# Mutating a minibinder against an HxlR family regulator

The target is a DNA-binding HxlR family transcriptional regulator from Methanococcus maripaludis.

Target sequence: MILKTISKKNVREILILLESTDELYFNEIQKELGVNSGTLDRLLRDLLEQKFVSKRVEEKDVNLPKNYYKITKIGSKALDIFKIEEELKQMQKEL

Starting binder: MSEREEEIARLERMLARRQQSYARLEKIRREEGGEYFDEEEARRRLSFIEEAMAETRRKLRELRS

Folding the sequences together gives this model.
């Protein structure tokens, strides 16, 4: 399921965002990427299930908990697949 | 605020976030050593952040030109 998951729209952008920053909470990811909350929630659930990201719940205010997301080593390694894709595209242009 | 100005502001915010992450990871790398610190992982991530900042700066130059 790895290729199926990372091929979904916006997954690359989520992983790049989290690899190139510290952990971010849900609304920060939404704001930076402009993805609606329902779509982002589903994508983050998929990424959590596949262990591309991990979640930390801030319990300071039990009525307004914040879910913070950070990329894992698995998610970080999955970014290499996108680099290979870019290389293949460049090779196609040169033929 | 125009769409162009909004995109510039977003990219500047993103650049600042990436600069902060780079500085924090570099500080950890300098100040922490030992058997639990993964130097290769840190170098890989620092390189990734540098590439991301370069791309963000490139986009900003295009929008400001």
């Amino acid at each position: 399921m790895i290729l199926k998951t990372i091929s979904k729209k916006n997954v690359r952008e989520i992983l790049i965002l989290l690899e190139s920053t510290d952990e971010l909470y849900f609304n920060e990811i939404q704001k930076e990427l402009g993805v609606n909350s329902g779509t982002l929630d589903r994508l983050l659930r998929d990424l959590l299930e596949q262990k591309f990201v991990s979640k930390r719940v801030e319990e300071k205010d039990v009525n307004l908990p914040k879910n913070y997301y950070k990329i894992t080593k698995i998610g970080s390694k999955a970014l290499d697949i996108f680099k290979i894709e870019e290389e293949l595209k460049q090779m196609q242009k040169e033929l | 605020m125009s769409e162009r100005e909004e995109e510039i502001a977003r990219l500047e915010r993103m650049l600042a976030r990436r600069q902060q992450s780079y500085a924090r990871l570099e500080k950890i790398r300098r100040e922490e050593g030992g058997e639990y610190f993964d130097e290769e992982e840190a170098r890989r991530r620092l390189s990734f952040i540098e590439e991301a900042m370069a791309e963000t700066r490139r986009k900003l130059r295009e929008l400001r030109s």

All structures and binding changes here are computed predictions, not measurements.

## Arginine 45 to methionine, glutamate 51 to aspartate

What do these mutations in the binder's second helix do? Predicted affinity falls far below the starting design's. Binder Arg45 originally forms a salt bridge with target Glu19 and hydrogen-bonds to the nearby backbone, while binder Glu51 has no steady contact. Methionine cannot replace those bonds, a plausible cause, but the design yields no reliable pose.

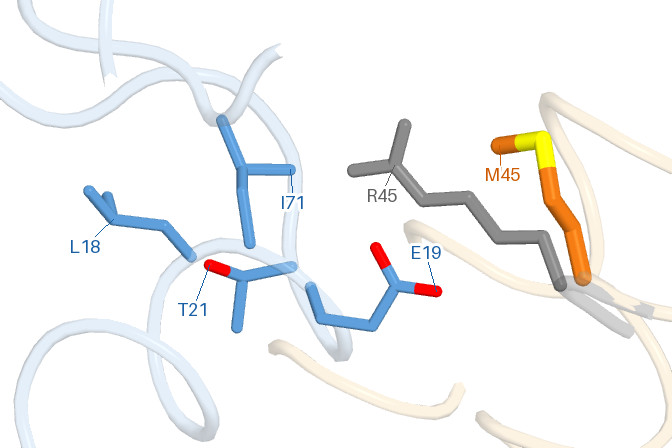
Arginine 45 to methionine, overlaid on the earlier pose, with the old side chain gray, the new orange, and target Leu18, Glu19 and Thr21 blue. Only one of the repeated predictions is pictured each time, with dashes for its possible hydrogen bonds; some don't hold up in repeat predictions, and the text doesn't count them.

## Serine 21 to proline, glutamate 41 to arginine

What if each binder helix takes a mutation? The design scores far below the incumbent, the best so far, and cannot be confidently placed. Binder Ser21 had hydrogen-bonded to target Asp22, while Glu41 only grazed the target. Proline removes the hydroxyl and may distort the helix, though either mutation could be responsible.

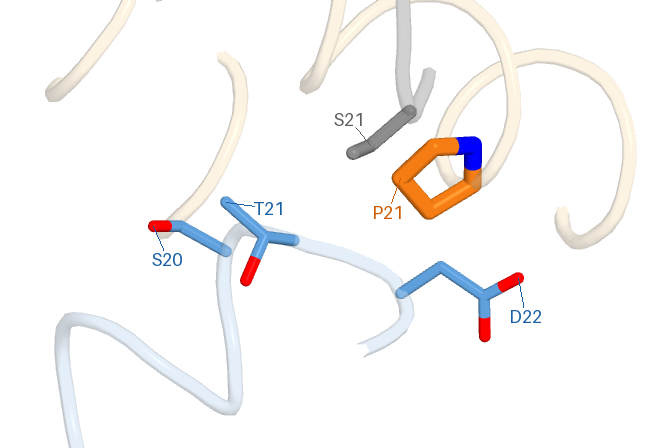
Serine 21 to proline, with target Ser20, Thr21 and Asp22.

## Arginine 45 to lysine

How does another positive residue fare at binder position 45? It is predicted to weaken binding greatly. Lysine still rests against target Glu19 but loses the salt bridge and the backbone hydrogen bonds to target Leu18, Glu19 and Thr21. Arginine's branched, hydrogen-donating tip seems to matter beyond its charge.

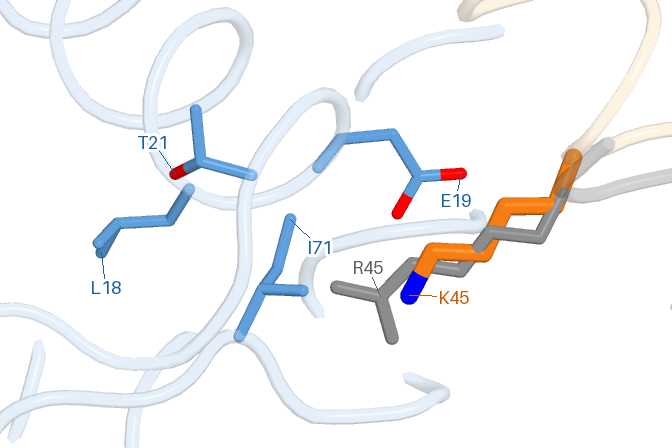
Arginine 45 to lysine, with target Leu18, Glu19 and Thr21.

## Arginine 13 to leucine, arginine 44 to histidine

What follows from replacing an arginine on each binder helix? The design underperforms badly in silico, with no dependable pose. Binder Arg13 had paired with target Glu32, and binder Arg44 with target Glu19 and Asp80. Losing positive charge opposite these acids probably hurts.

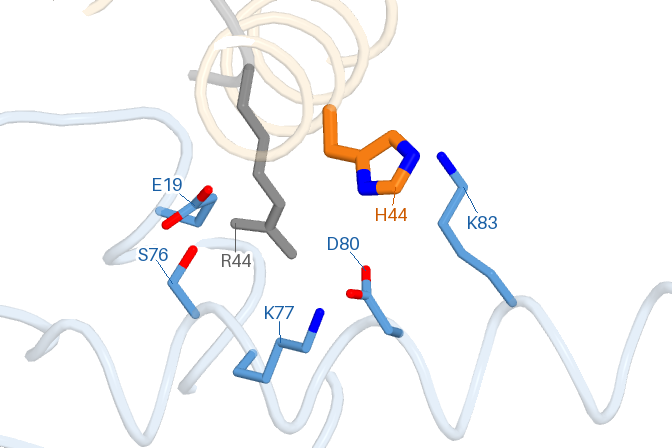
Arginine 44 to histidine, with target Glu19, Ser76 and Asp80.

## Leucine 25 to lysine

What does added charge on the binder's first helix do? Predicted affinity rises, making this the incumbent. Leucine had no steady contact, whereas lysine forms a salt bridge with target Asp22, the likely benefit. Elsewhere, binder Arg44 loses its bridge to target Glu19, and binder Arg45 trades some backbone bonds for a hydrogen bond to target Ser76.

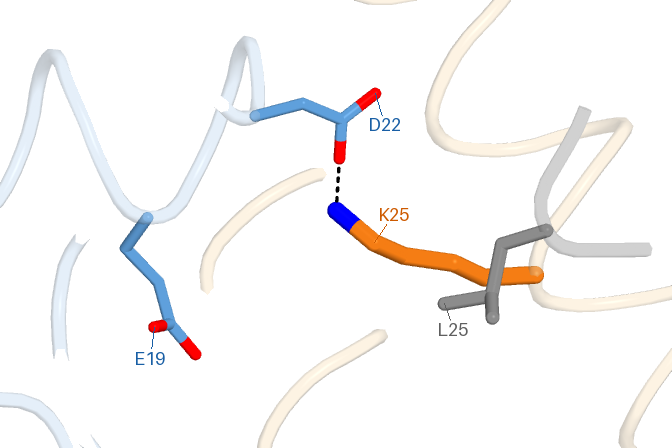
Leucine 25 to lysine, with target Glu19 and Asp22.

## Arginine 44 to glutamate, arginine 45 to leucine

What if these second-helix neighbors change together? The design scores far below the incumbent. Binder position 44 loses its bonds to target Ser76 and Asp80, binder Leu45 keeps only packing against target Glu19, and the pose shifts. An acid and a hydrocarbon appear poorly matched to this acidic patch.

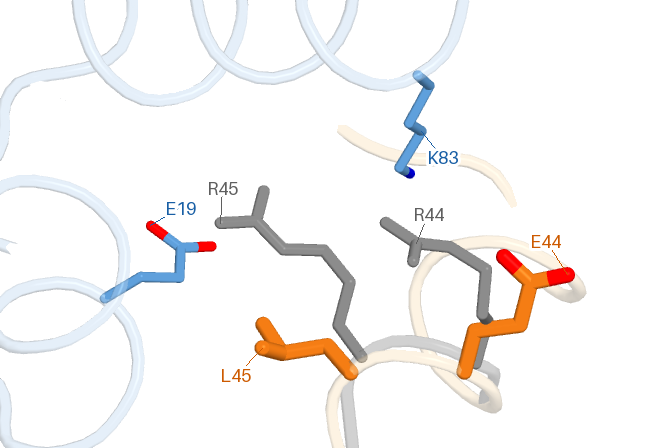
Arginine 44 to glutamate and arginine 45 to leucine, with the old binder overlaid on the new pose beside target Glu19 and Lys83.

## Arginine 18 to leucine

How does a nonpolar residue fare at this first-helix position? Predicted affinity falls sharply. Binder Arg18 had hydrogen-bonded to target Ser20 and lain against Ser20 and Thr21, whereas leucine only brushes Ser20. The site seems to favor a long, polar side chain.

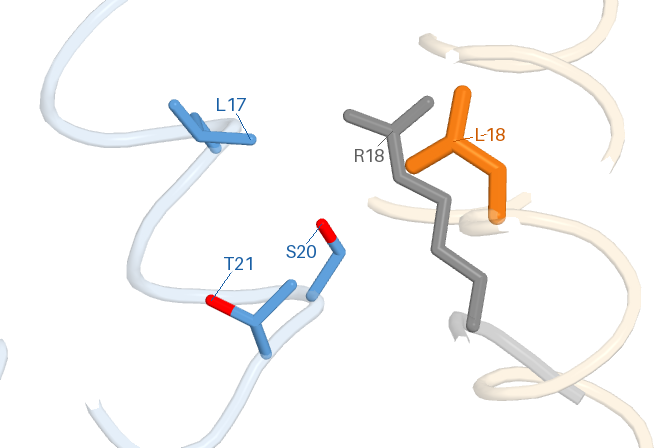
Arginine 18 to leucine, with target Leu17, Ser20 and Thr21.

## Glutamine 20 to arginine, phenylalanine 48 to isoleucine

What about adding charge to the first helix while shrinking a second-helix side chain? The pair is predicted to strengthen binding and joins Lys25 in the incumbent. Binder Ile48 still sits against target Glu19 and Leu79 but no longer Lys83, and binder position 20 has no steady contact either way. Isoleucine may fit better, or arginine may attract target acids from afar; neither is tested alone.

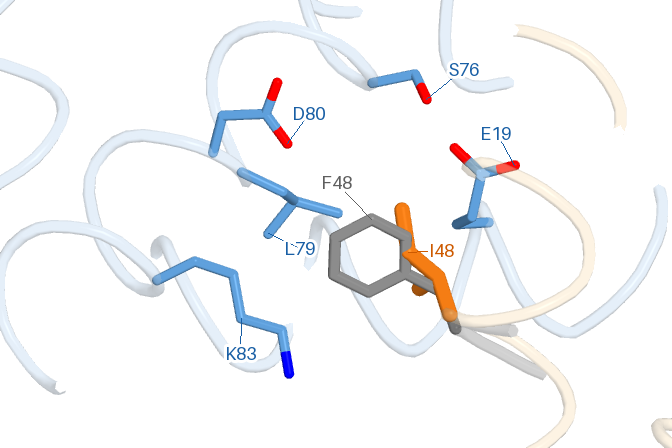
Phenylalanine 48 to isoleucine, with target Glu19, Leu79 and Lys83.

## Methionine 14 to leucine, glutamate 51 to alanine

What comes of shorter side chains on both binder helices? The design outperforms the incumbent in silico, and both mutations carry forward. Binder Leu14 only skims target Leu17, Thr21 and Glu32, where methionine packed, and binder Ala51 gives up a salt bridge to target Lys83. These contacts do not explain the gain.

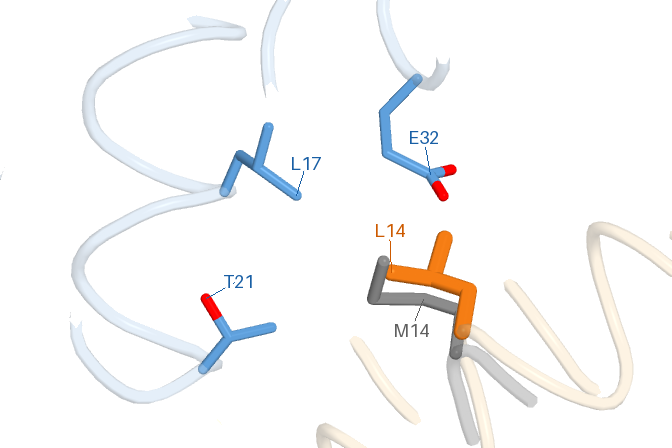
Methionine 14 to leucine, with target Leu17, Thr21 and Glu32.

## Serine 21 to glycine

What happens without this first-helix side chain? Predicted affinity falls. Binder Ser21 rests on target Thr21 in the incumbent, while glycine makes no lasting contact. Its flexibility may also loosen the helix.

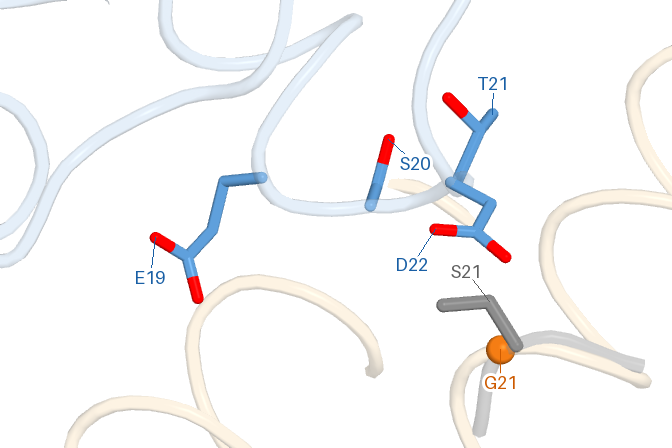
Serine 21 to glycine, with target Ser20, Thr21 and Asp22.

## Arginine 10 to phenylalanine

How does an aromatic ring fare early in the first helix? It scores far below the incumbent. Binder Arg10 had lain against target Glu32 and formed a salt bridge with it. Phenylalanine scarcely reaches target Lys31 and Glu32, suggesting that the charge pair matters.

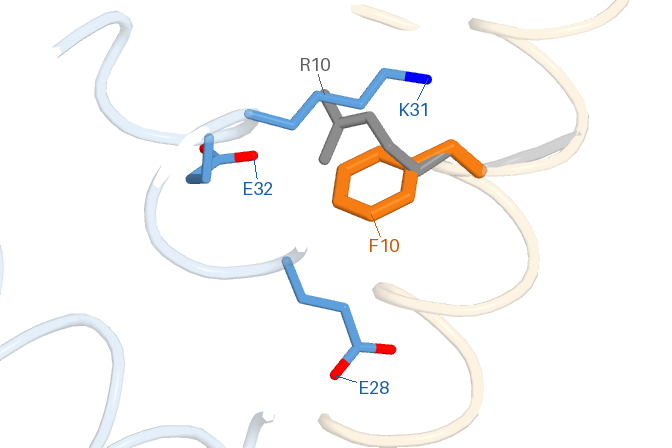
Arginine 10 to phenylalanine, with the old binder overlaid on the new pose beside target Lys31 and Glu32.

## Arginine 10 to phenylalanine, serine 21 to glycine

What do these mutations do together? They are predicted to weaken binding greatly. Their positions lose contact with target Glu32 and Thr21, the pose shifts, and binder Arg17 and Arg18 release target Glu28 and Ser20, respectively. The disruption appears to spread along the first helix.

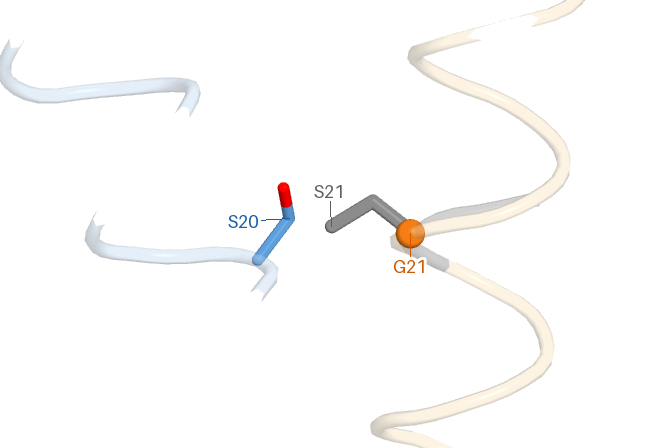
Serine 21 to glycine, with the old binder overlaid on the new pose beside target Ser20.

## Arginine 10 to phenylalanine, arginine 18 to histidine

What if rings replace both of these first-helix arginines? Predicted affinity drops steeply, and no trustworthy pose emerges. The arginines had held target Glu32 and Ser20, so the helix may be losing its anchors.

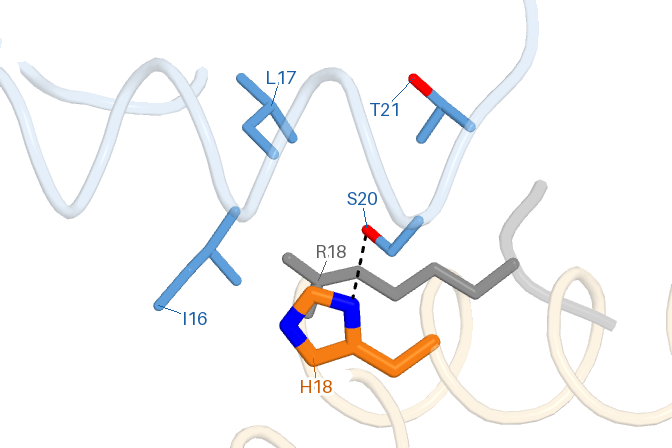
Arginine 18 to histidine, with target Leu17, Ser20 and Thr21.

## Arginine 18 to histidine, isoleucine 28 to glutamate

How does that histidine fare alongside a new first-helix acid? The design heavily underperforms in silico. Binder His18 keeps the hydrogen bond to target Ser20 but not the packing, and binder Arg10 loses its salt bridge. Binder position 28 has no steady contact before or after. Histidine's shorter reach or the added negative charge could be responsible.

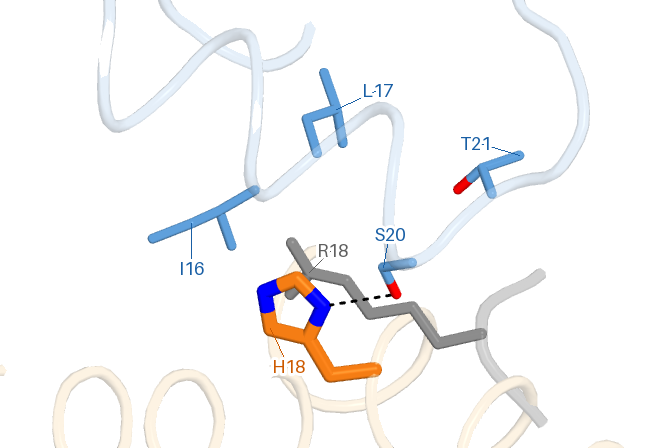
Arginine 18 to histidine, with target Ile16, Ser20 and Thr21.

## Alanine 9 to glutamate

What does an acid do earlier in that helix? Predicted affinity is essentially unchanged, and the incumbent stays. Neither residue steadily touches the target, which probably explains the tolerance.

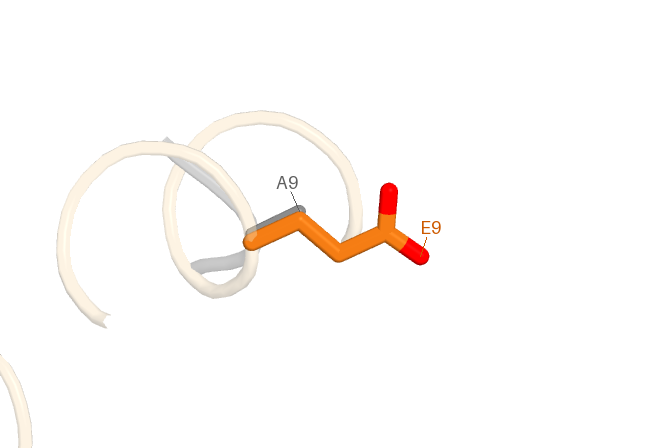
Alanine 9 to glutamate, with no target residue close enough to draw.

## Arginine 18 to isoleucine, arginine 45 to leucine

What if each binder helix trades an arginine for a hydrocarbon? The design scores far below the incumbent. In a shifted pose, binder Ile18 meets target Ile16 instead of Ser20, and binder Leu45 touches target Glu19 but loses the polar bonds to Glu19 and Ser76. Nonpolar packing seems a poor substitute.

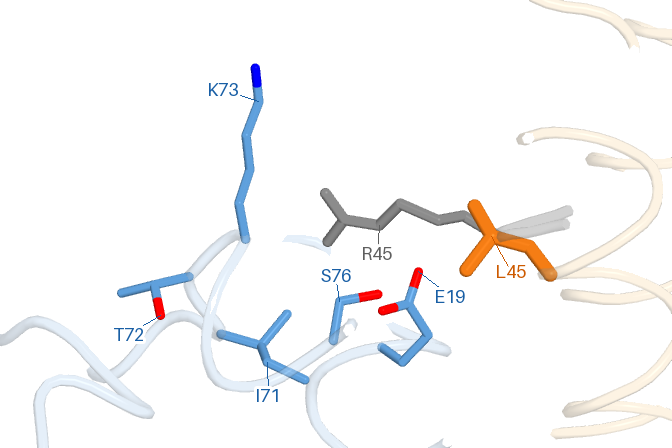
Arginine 45 to leucine, with target Glu19 and Ser76.

## What this target wants from a binder

The best design carries leucine 25 to lysine, glutamine 20 to arginine, phenylalanine 48 to isoleucine, methionine 14 to leucine and glutamate 51 to alanine. Its interface is confidently modelled, and its predicted affinity is far above the start's.

Final binder: MSEREEEIARLERLLARRQRSYARKEKIRREEGGEYFDEEEARRRLSIIEAAMAETRRKLRELRS

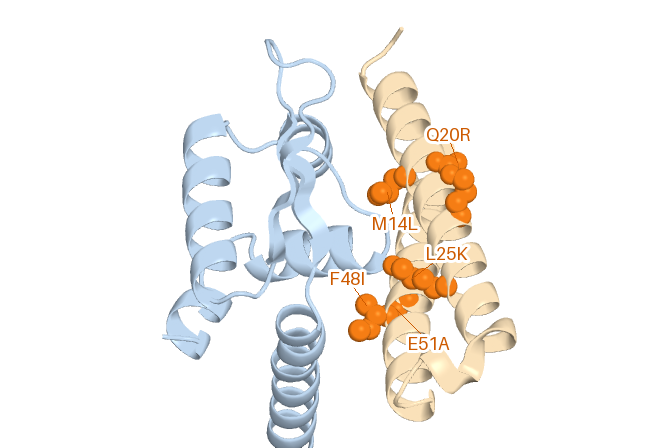
The final complex, with the target pale blue, the binder pale orange and mutated side chains as orange spheres.

The predictions favor long, positive side chains facing the target's acids. On the first helix, binder Arg10, Arg17 and Arg24 pair with target Glu32, Glu28 and Asp22, respectively, and binder Lys25 now bonds to the backbone of target Glu19. Binder Arg18 both bonds to and rests on target Ser20, while the small binder Ser21 fits against target Thr21.

On the second helix, binder Arg44 engages target Ser76 and Asp80, and binder Arg45 holds target Glu19 and Ser76. Nonpolar packing comes from binder Ile48, against target Glu19 and Leu79, and binder Ile49, against target Ser20.

The predictions disfavor replacing binder Arg10, Arg18 or Arg45, even with lysine at 45, and putting glycine at 21. Proline at 21 and replacements of Arg44 also look risky, though they appear only alongside other mutations.